# Mutational analysis of a nanobody directed at a bacterial histidine phosphatase family protein

The target was a bacterial histidine phosphatase family protein: MKRLILMRHAKSSWRDVSLSDFQRPLNKRGMRDAPEMGRRLHRRRLIPDRILSSSAERAWSTALLVAVETGFPVERIETRERLYLASGKTLLEAVQGTDEGCDTLLLVAHNPGITELSNRLGDARTDNLPTAAQHAIDLPVEHWREVATEMGKTLFLDWPKNDPGL

The starting nanobody, numbered sequentially along its chain, was: QVQLQESGGGLVQAGGSLRLSCAGSGRTSSRFLTAWFRQAPGKEREFVSSIFIEDNVPVYRDSVKGRFTIARDNAANAVYLQMNSLKPEDTAVYYCAATRGGSSRFYWGQGTQVTVSS

Backbone model:
Amino acid sequence: MKRLILMRHAKSSWRDVSLSDFQRPLNKRGMRDAPEMGRRLHRRRLIPDRILSSSAERAWSTALLVAVETGFPVERIETRERLYLASGKTLLEAVQGTDEGCDTLLLVAHNPGITELSNRLGDARTDNLPTAAQHAIDLPVEHWREVATEMGKTLFLDWPKNDPGL
Amino acid sequence: QVQLQESGGGLVQAGGSLRLSCAGSGRTSSRFLTAWFRQAPGKEREFVSSIFIEDNVPVYRDSVKGRFTIARDNAANAVYLQMNSLKPEDTAVYYCAATRGGSSRFYWGQGTQVTVSS
Repeated sequence: MKRLILMRHAKSSWRDVSLSDFQRPLNKRGMRDAPEMGRRLHRRRLIPDRILSSSAERAWSTALLVAVETGFPVERIETRERLYLASGKTLLEAVQGTDEGCDTLLLVAHNPGITELSNRLGDARTDNLPTAAQHAIDLPVEHWREVATEMGKTLFLDWPKNDPGL
Repeated sequence: QVQLQESGGGLVQAGGSLRLSCAGSGRTSSRFLTAWFRQAPGKEREFVSSIFIEDNVPVYRDSVKGRFTIARDNAANAVYLQMNSLKPEDTAVYYCAATRGGSSRFYWGQGTQVTVSS
């Protein structure tokens, strides 16, 4: 049994027009929402063994803030440039390539790819994962390379405005 | 290359205060994340506080909120950590660290010892 937490990065800023899309930081709401979503993971006792993130500023910053609140060592966050605006297929390949010593993976990335993968792996579906949304999925596999579409069972689907009663 | 030097550590009684400084070398670091970590004997290094590039918004570990304050001085190329109401459990080596956004590599200082006695 492997556990995957798919997370869309928190809300970002367009204030500084001199920055590229890759460089856009979190905005004020994103800086509030990402730690809150990390605290919710902590209250659920869902501490990831690995955190994999797009290297875009907004994704990496989201991963950092979640790591702080879950106690995950921030220096162990892994970033990959190929996850920047990656398709659901590319995200699935990253999941399938996860080290076998990992039982719980947090993947932080972008729409539309993260929503596509979310809908293909879990049994909960949504037209759009909002910023900072988390979809936790149990996968009935022994090895990450065995992960395939439509096999997962949704533990929860959560987002900042949702009130899960934690 | 980012070169970081911590200062301001020392021995202080519980309830006391210390101010740590992290001097960077040779660059304006407005696009870098600058953070403080600490490591107590026999424990893993843990995050304490950071300040983000865009909004200078501080982030704190829950156990230090309300007691520690992080601030950035871009003109001086320095980040400060004001530590008030210190407790024995705050005893650790404190490290300054920096990274460019989107990078998993941190540039670390050598650390400064903070010891809080009963």

All structures and binding outcomes described here were computed, and no experimental measurement of affinity supports them.

## The CDR1 and CDR3 loops

The first variant carried p.Arg31Phe in CDR1. The starting design, which served as the initial template, could not be placed reliably on the target, so Arg31 had no assignable contacts. Relative to the template, the mutation weakened the predicted association. The placement remained uncertain, leaving no structural explanation.

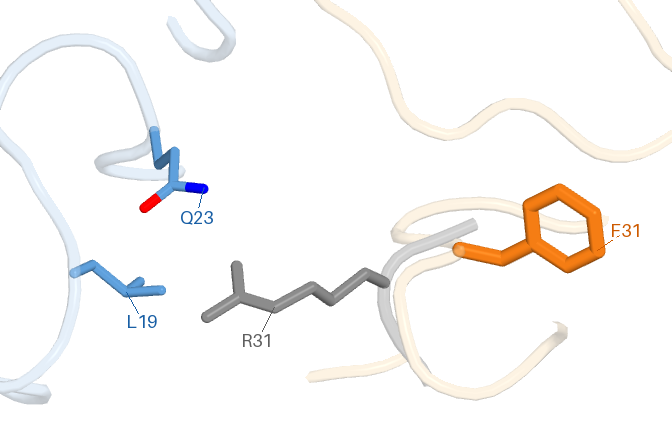
Binder p.Arg31Phe near target Leu19 and Gln23, with the old side chain gray, the new one orange and target residues blue. Here and below, any dashes link polar atoms that lie close in one sampled model; the discussion ignores those that don't recur across predictions.

Next, p.Gly102Gln added a polar side chain to CDR3, at a glycine whose partners were likewise unknown. Once it was introduced, the modelled interaction weakened. No dependable pose emerged, and the template was kept.

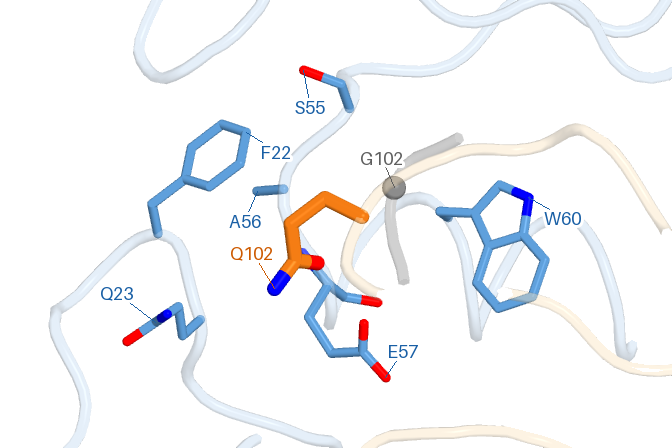
Binder p.Gly102Gln with target Phe22, Gln23, Ser55, Ala56, Glu57 and Trp60.

The mutation p.Arg31Asn was then combined with p.Phe106Ile in CDR3, again at residues without defined contacts. The pair gave a worse predicted binder. Its orientation was unresolved, and the two effects could not be separated.

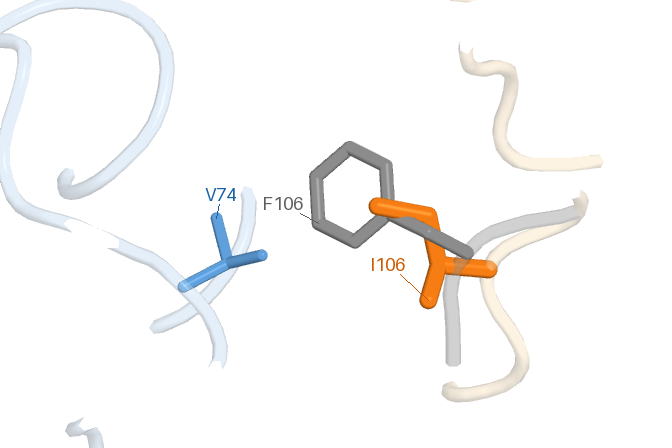
Binder p.Phe106Ile near target Val74, with the old binder superimposed on the new pose.

Two CDR3 mutations, p.Gly101Leu and p.Phe106His, were made in the same unplaced template. This variant's computed grip was looser than before. It too lacked a credible pose to explain the result, and neither mutation was retained.

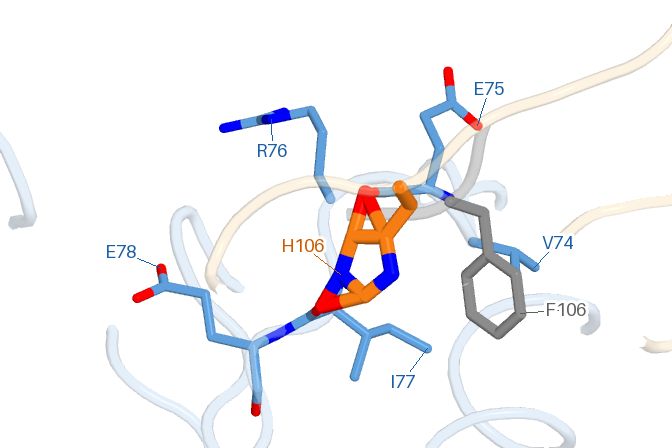
Binder p.Phe106His beside target residues Val74 to Glu78, with the old binder overlaid on the new pose.

## CDR2 and the flanking contacts

The mutation p.Asp55Asn removed a negative charge from CDR2, where the aspartate had no established partners. Per the model, it greatly enhanced recognition, and the variant became the template. The nanobody now adopted a defined pose, although Asn55 only grazed target Leu26 and Met31. Such light contacts did not explain so large a gain. One possibility was that a charge was poorly tolerated beside these nonpolar residues.

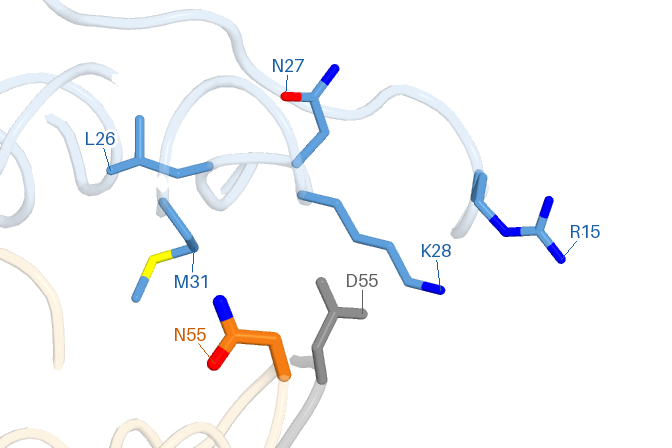
Binder p.Asp55Asn with target Arg15, Leu26, Asn27, Lys28 and Met31.

The following variant combined p.Glu54Ser with p.Phe106Trp. Glu54 had rested against target Pro25, and Phe106 against target Val74 and Glu75. Relative to the template, the pair greatly strengthened the predicted association, and both were carried forward. Ser54 formed a hydrogen bond with target Glu57, while Trp106 kept the phenylalanine's partners. Elsewhere, binder Arg45 gained a salt bridge to target Glu75, and binder Ser104 a hydrogen bond to the backbone of target Thr79. Removing an acid near Glu57 and enlarging the ring over Val74 may both have helped, but neither was examined alone.

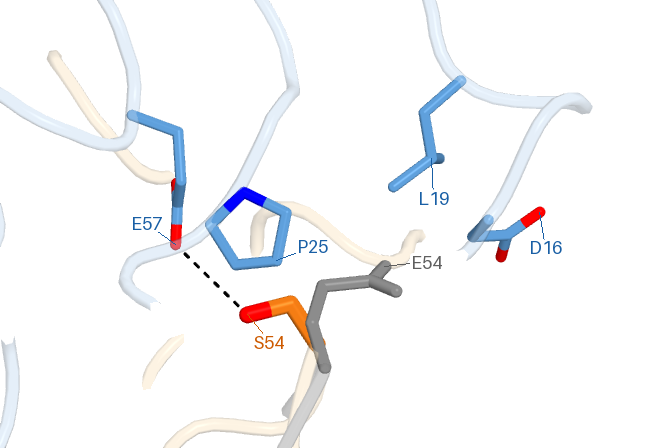
Binder p.Glu54Ser with target Asp16, Leu19, Pro25 and Glu57.

The mutation p.Val59Gly removed a CDR2 side chain that lay against Leu65 and Val68 on a target helix. Once it was introduced, the modelled interaction weakened sharply. Gly59 kept only a faint contact with Val68, and the hydrogen bond from binder Ser54 to target Glu57 disappeared. The valine had probably buried a hydrophobic patch that glycine could not cover.

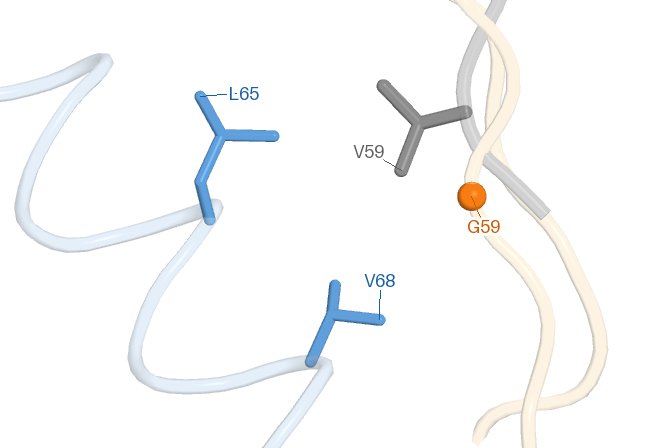
Binder p.Val59Gly opposite target Leu65 and Val68.

## The loops around target Leu19, Trp60 and Thr79

Two charges were introduced by p.Ser30Lys in CDR1 and p.Ser104Glu in CDR3. Ser30 had made no consistent contact, whereas Ser104 had formed hydrogen bonds with target Thr79, including its backbone. The result was a worse predicted binder, and the template stood. Lys30 formed a salt bridge with target Asp16 and leaned on Leu19, and the backbone of binder Ser103 bonded to Thr79. However, Glu104 no longer engaged the target, and binder Ser54 lost its hydrogen bond. These losses may have outweighed the gains, though neither mutation could be blamed individually.

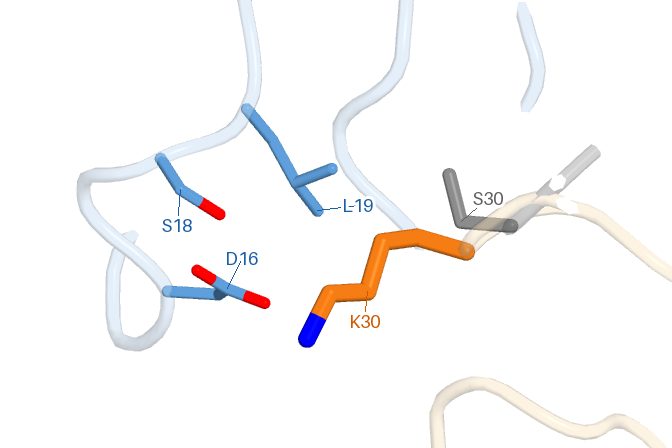
Binder p.Ser30Lys with target Asp16, Ser18 and Leu19.

The mutation p.Gly101Leu was next made alone, at a glycine that now brushed target Ser55, Glu57 and Trp60. The variant's computed grip was about as tight as before, and it was not adopted. Leu101 settled against Glu57 and Trp60, binder Arg31 formed a salt bridge with Glu57, and the backbone of binder Ser103 bonded to Trp60. The site evidently had room for leucine, but the added contacts brought no clear predicted benefit.

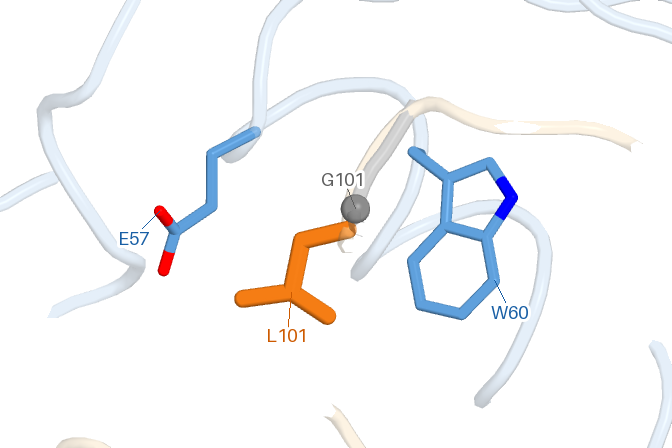
Binder p.Gly101Leu beside target Glu57 and Trp60.

## CDR2 along the helical face

In CDR2, p.Ser50Asp was paired with p.Phe52Arg. Ser50 had only skimmed target Leu64, while Phe52 had nestled among target Met31, Trp60, Ser61 and Leu64. Per the model, the pair severely impaired recognition. Asp50 remained marginal, and Arg52 formed a salt bridge with target Glu57 and a hydrogen bond with Ser61. Binder Leu33 lost contact with Leu64, and binder Ser54 its bond to Glu57. The new polar interactions probably could not replace a buried aromatic ring, although an acid beside Leu64 may also have been costly.

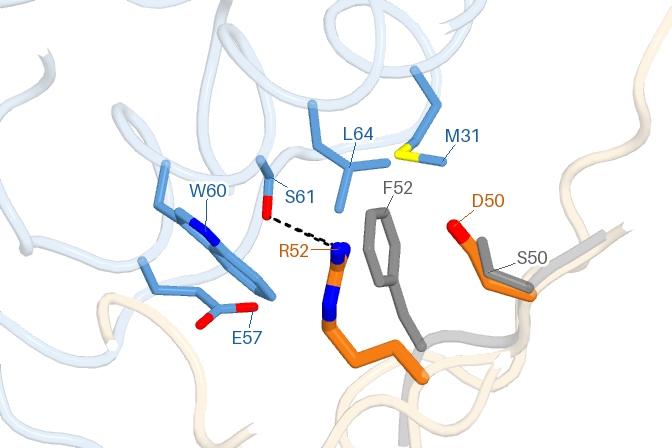
Binder p.Phe52Arg and p.Ser50Asp with target Met31, Glu57, Trp60, Ser61 and Leu64.

The mutation p.Val59Ser placed a small polar residue where valine had covered target Leu65 and Val68. Relative to the template, it weakened the predicted association. Ser59 made only slight contact with Leu65, and both the Arg45 salt bridge and the Ser54 hydrogen bond of the binder were lost. Together with the glycine result, this suggested that the position needed nonpolar bulk.

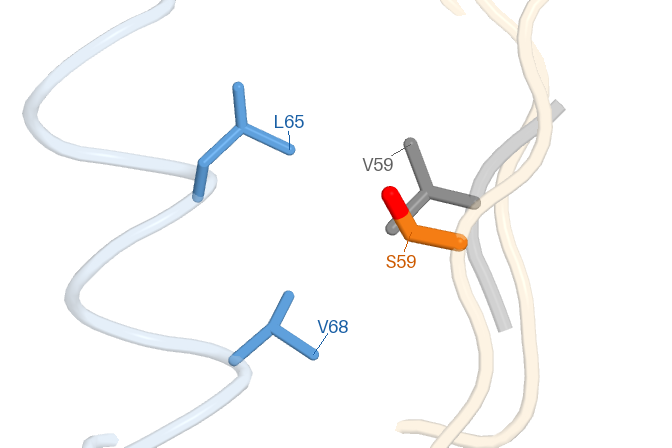
Binder p.Val59Ser facing target Leu65 and Val68.

Another variant joined p.Phe52Val to p.Ser103Val. Phe52 had occupied the site lined by target Met31, Trp60, Ser61 and Leu64, and Ser103 had lightly contacted target Trp60 and Thr79. Once both were introduced, the modelled interaction weakened greatly. Val52 made no lasting contact, and Val103 merely brushed Thr79. Valine was probably too short to fill the phenylalanine's site, although the second mutation may have contributed.

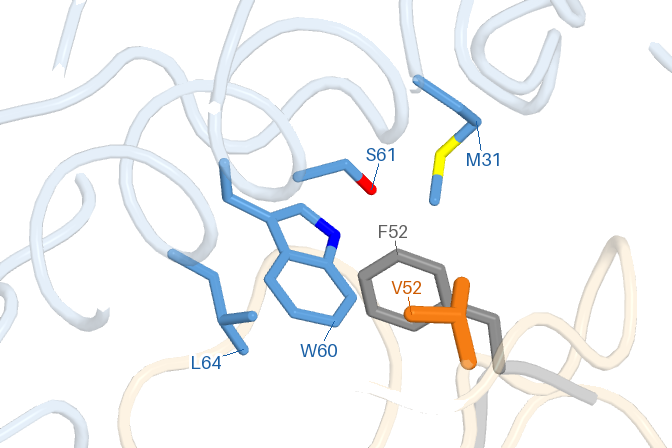
Binder p.Phe52Val with target Met31, Trp60, Ser61 and Leu64.

The mutation p.Asn55Val replaced an amide lying at the margin of target Pro25, Leu26 and Met31. It produced essentially no change in predicted binding, and asparagine was kept. Val55 sat more firmly on Met31, but binder Leu33 left target Leu64 and binder Ser54 lost its hydrogen bond, which thus appeared dispensable. The similar results for valine and asparagine suggested that the absence of the aspartate's charge mattered more than the amide itself.

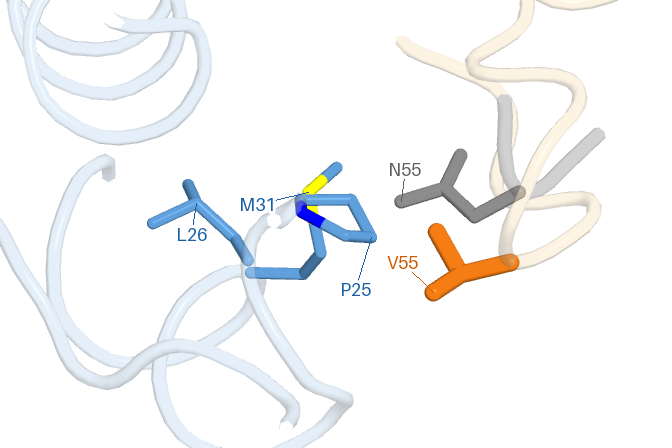
Binder p.Asn55Val near target Pro25, Leu26 and Met31.

Two tyrosines were introduced by p.Phe52Tyr and p.Thr99Tyr. Both original residues had contacted target Trp60, with Phe52 also reaching Met31, Ser61 and Leu64. This variant's computed grip was much looser than before, and it could no longer be positioned reliably. A buried hydroxyl at position 52 or crowding at position 99 could have been responsible, but no contacts were available to distinguish them.

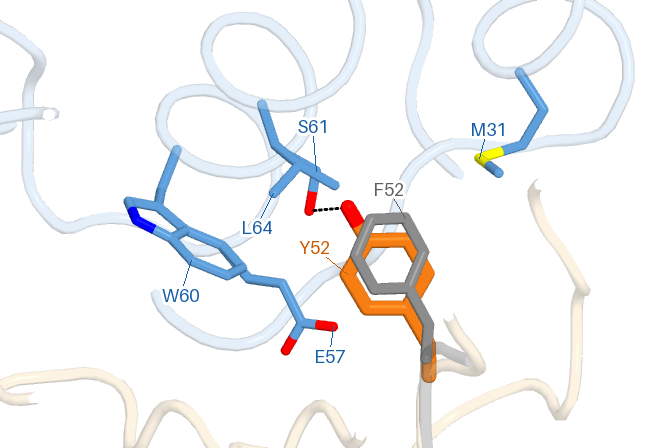
Binder p.Phe52Tyr with target Met31, Glu57, Trp60, Ser61 and Leu64.

The CDR2 mutations p.Ser54Asn and p.Val57Ala were made together. Ser54 had bonded to target Glu57, and binder Val57 had rested on target Met31. Per the model, the pair enhanced recognition, and the variant became the template. Asn54 lay against target Leu19 and Pro25 and formed a hydrogen bond with the backbone of Gln23. Ala57 still reached Met31, and binder Asn55 closed onto Pro25, although binder Leu33 lost contact with target Leu64. CDR2 may have fitted the target loop more closely, but the credit could not be divided between the mutations.

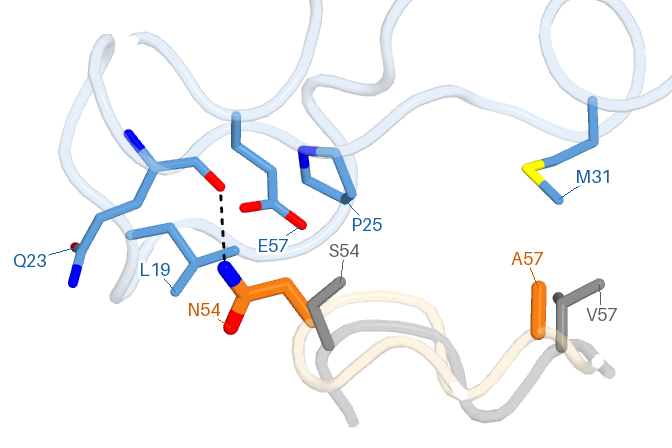
Binder p.Ser54Asn and p.Val57Ala with target Leu19, Gln23, Pro25, Met31 and Glu57.

## Requirements of the interface

The best design carried p.Glu54Asn, p.Asp55Asn, p.Val57Ala and p.Phe106Trp. It had a confidently modelled interface and far stronger predicted binding than the starting nanobody.

Its sequence was: QVQLQESGGGLVQAGGSLRLSCAGSGRTSSRFLTAWFRQAPGKEREFVSSIFINNNAPVYRDSVKGRFTIARDNAANAVYLQMNSLKPEDTAVYYCAATRGGSSRWYWGQGTQVTVSS

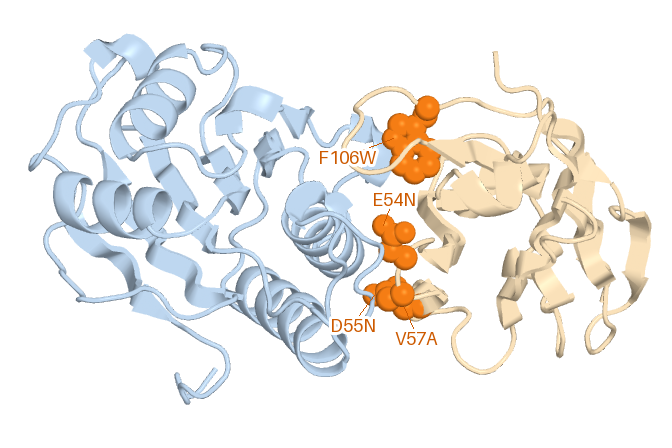
The final complex, with the target pale blue, the binder pale orange and side chains differing from the start shown as orange spheres.

The predictions favored nonpolar coverage of the target's helical face. Binder Phe52 filled the site at target Met31, Trp60, Ser61 and Leu64, while binder Leu33 and Thr99 adjoined Trp60 and binder Val59 covered target Leu65 and Val68. Binder Phe37, Phe47, Trp106 and Trp108 formed an aromatic surface around target Val74 and Glu75, with binder Arg45 complementing the latter's charge.

At the edges, the predictions favored compact, uncharged residues. Binder Asn54 and Asn55 lay against target Pro25 and bonded to the backbones of Gln23 and Leu26, respectively, while alanine sufficed at binder position 57. The backbone of binder Gly102 bonded to target Ser55 and Thr79, and binder Ser104 also engaged Thr79.

The models argued against acids at binder position 55 and, less directly, at 54 and 104. They also disfavored glycine or serine at position 59, and every variant that replaced Phe52 was predicted to be far worse, though each carried a second mutation. Extra salt bridges alone did not ensure a predicted gain. Two like-charge pairs remained untested as possible liabilities: binder Asp62 near target Glu69, and binder Lys65 near target Arg39.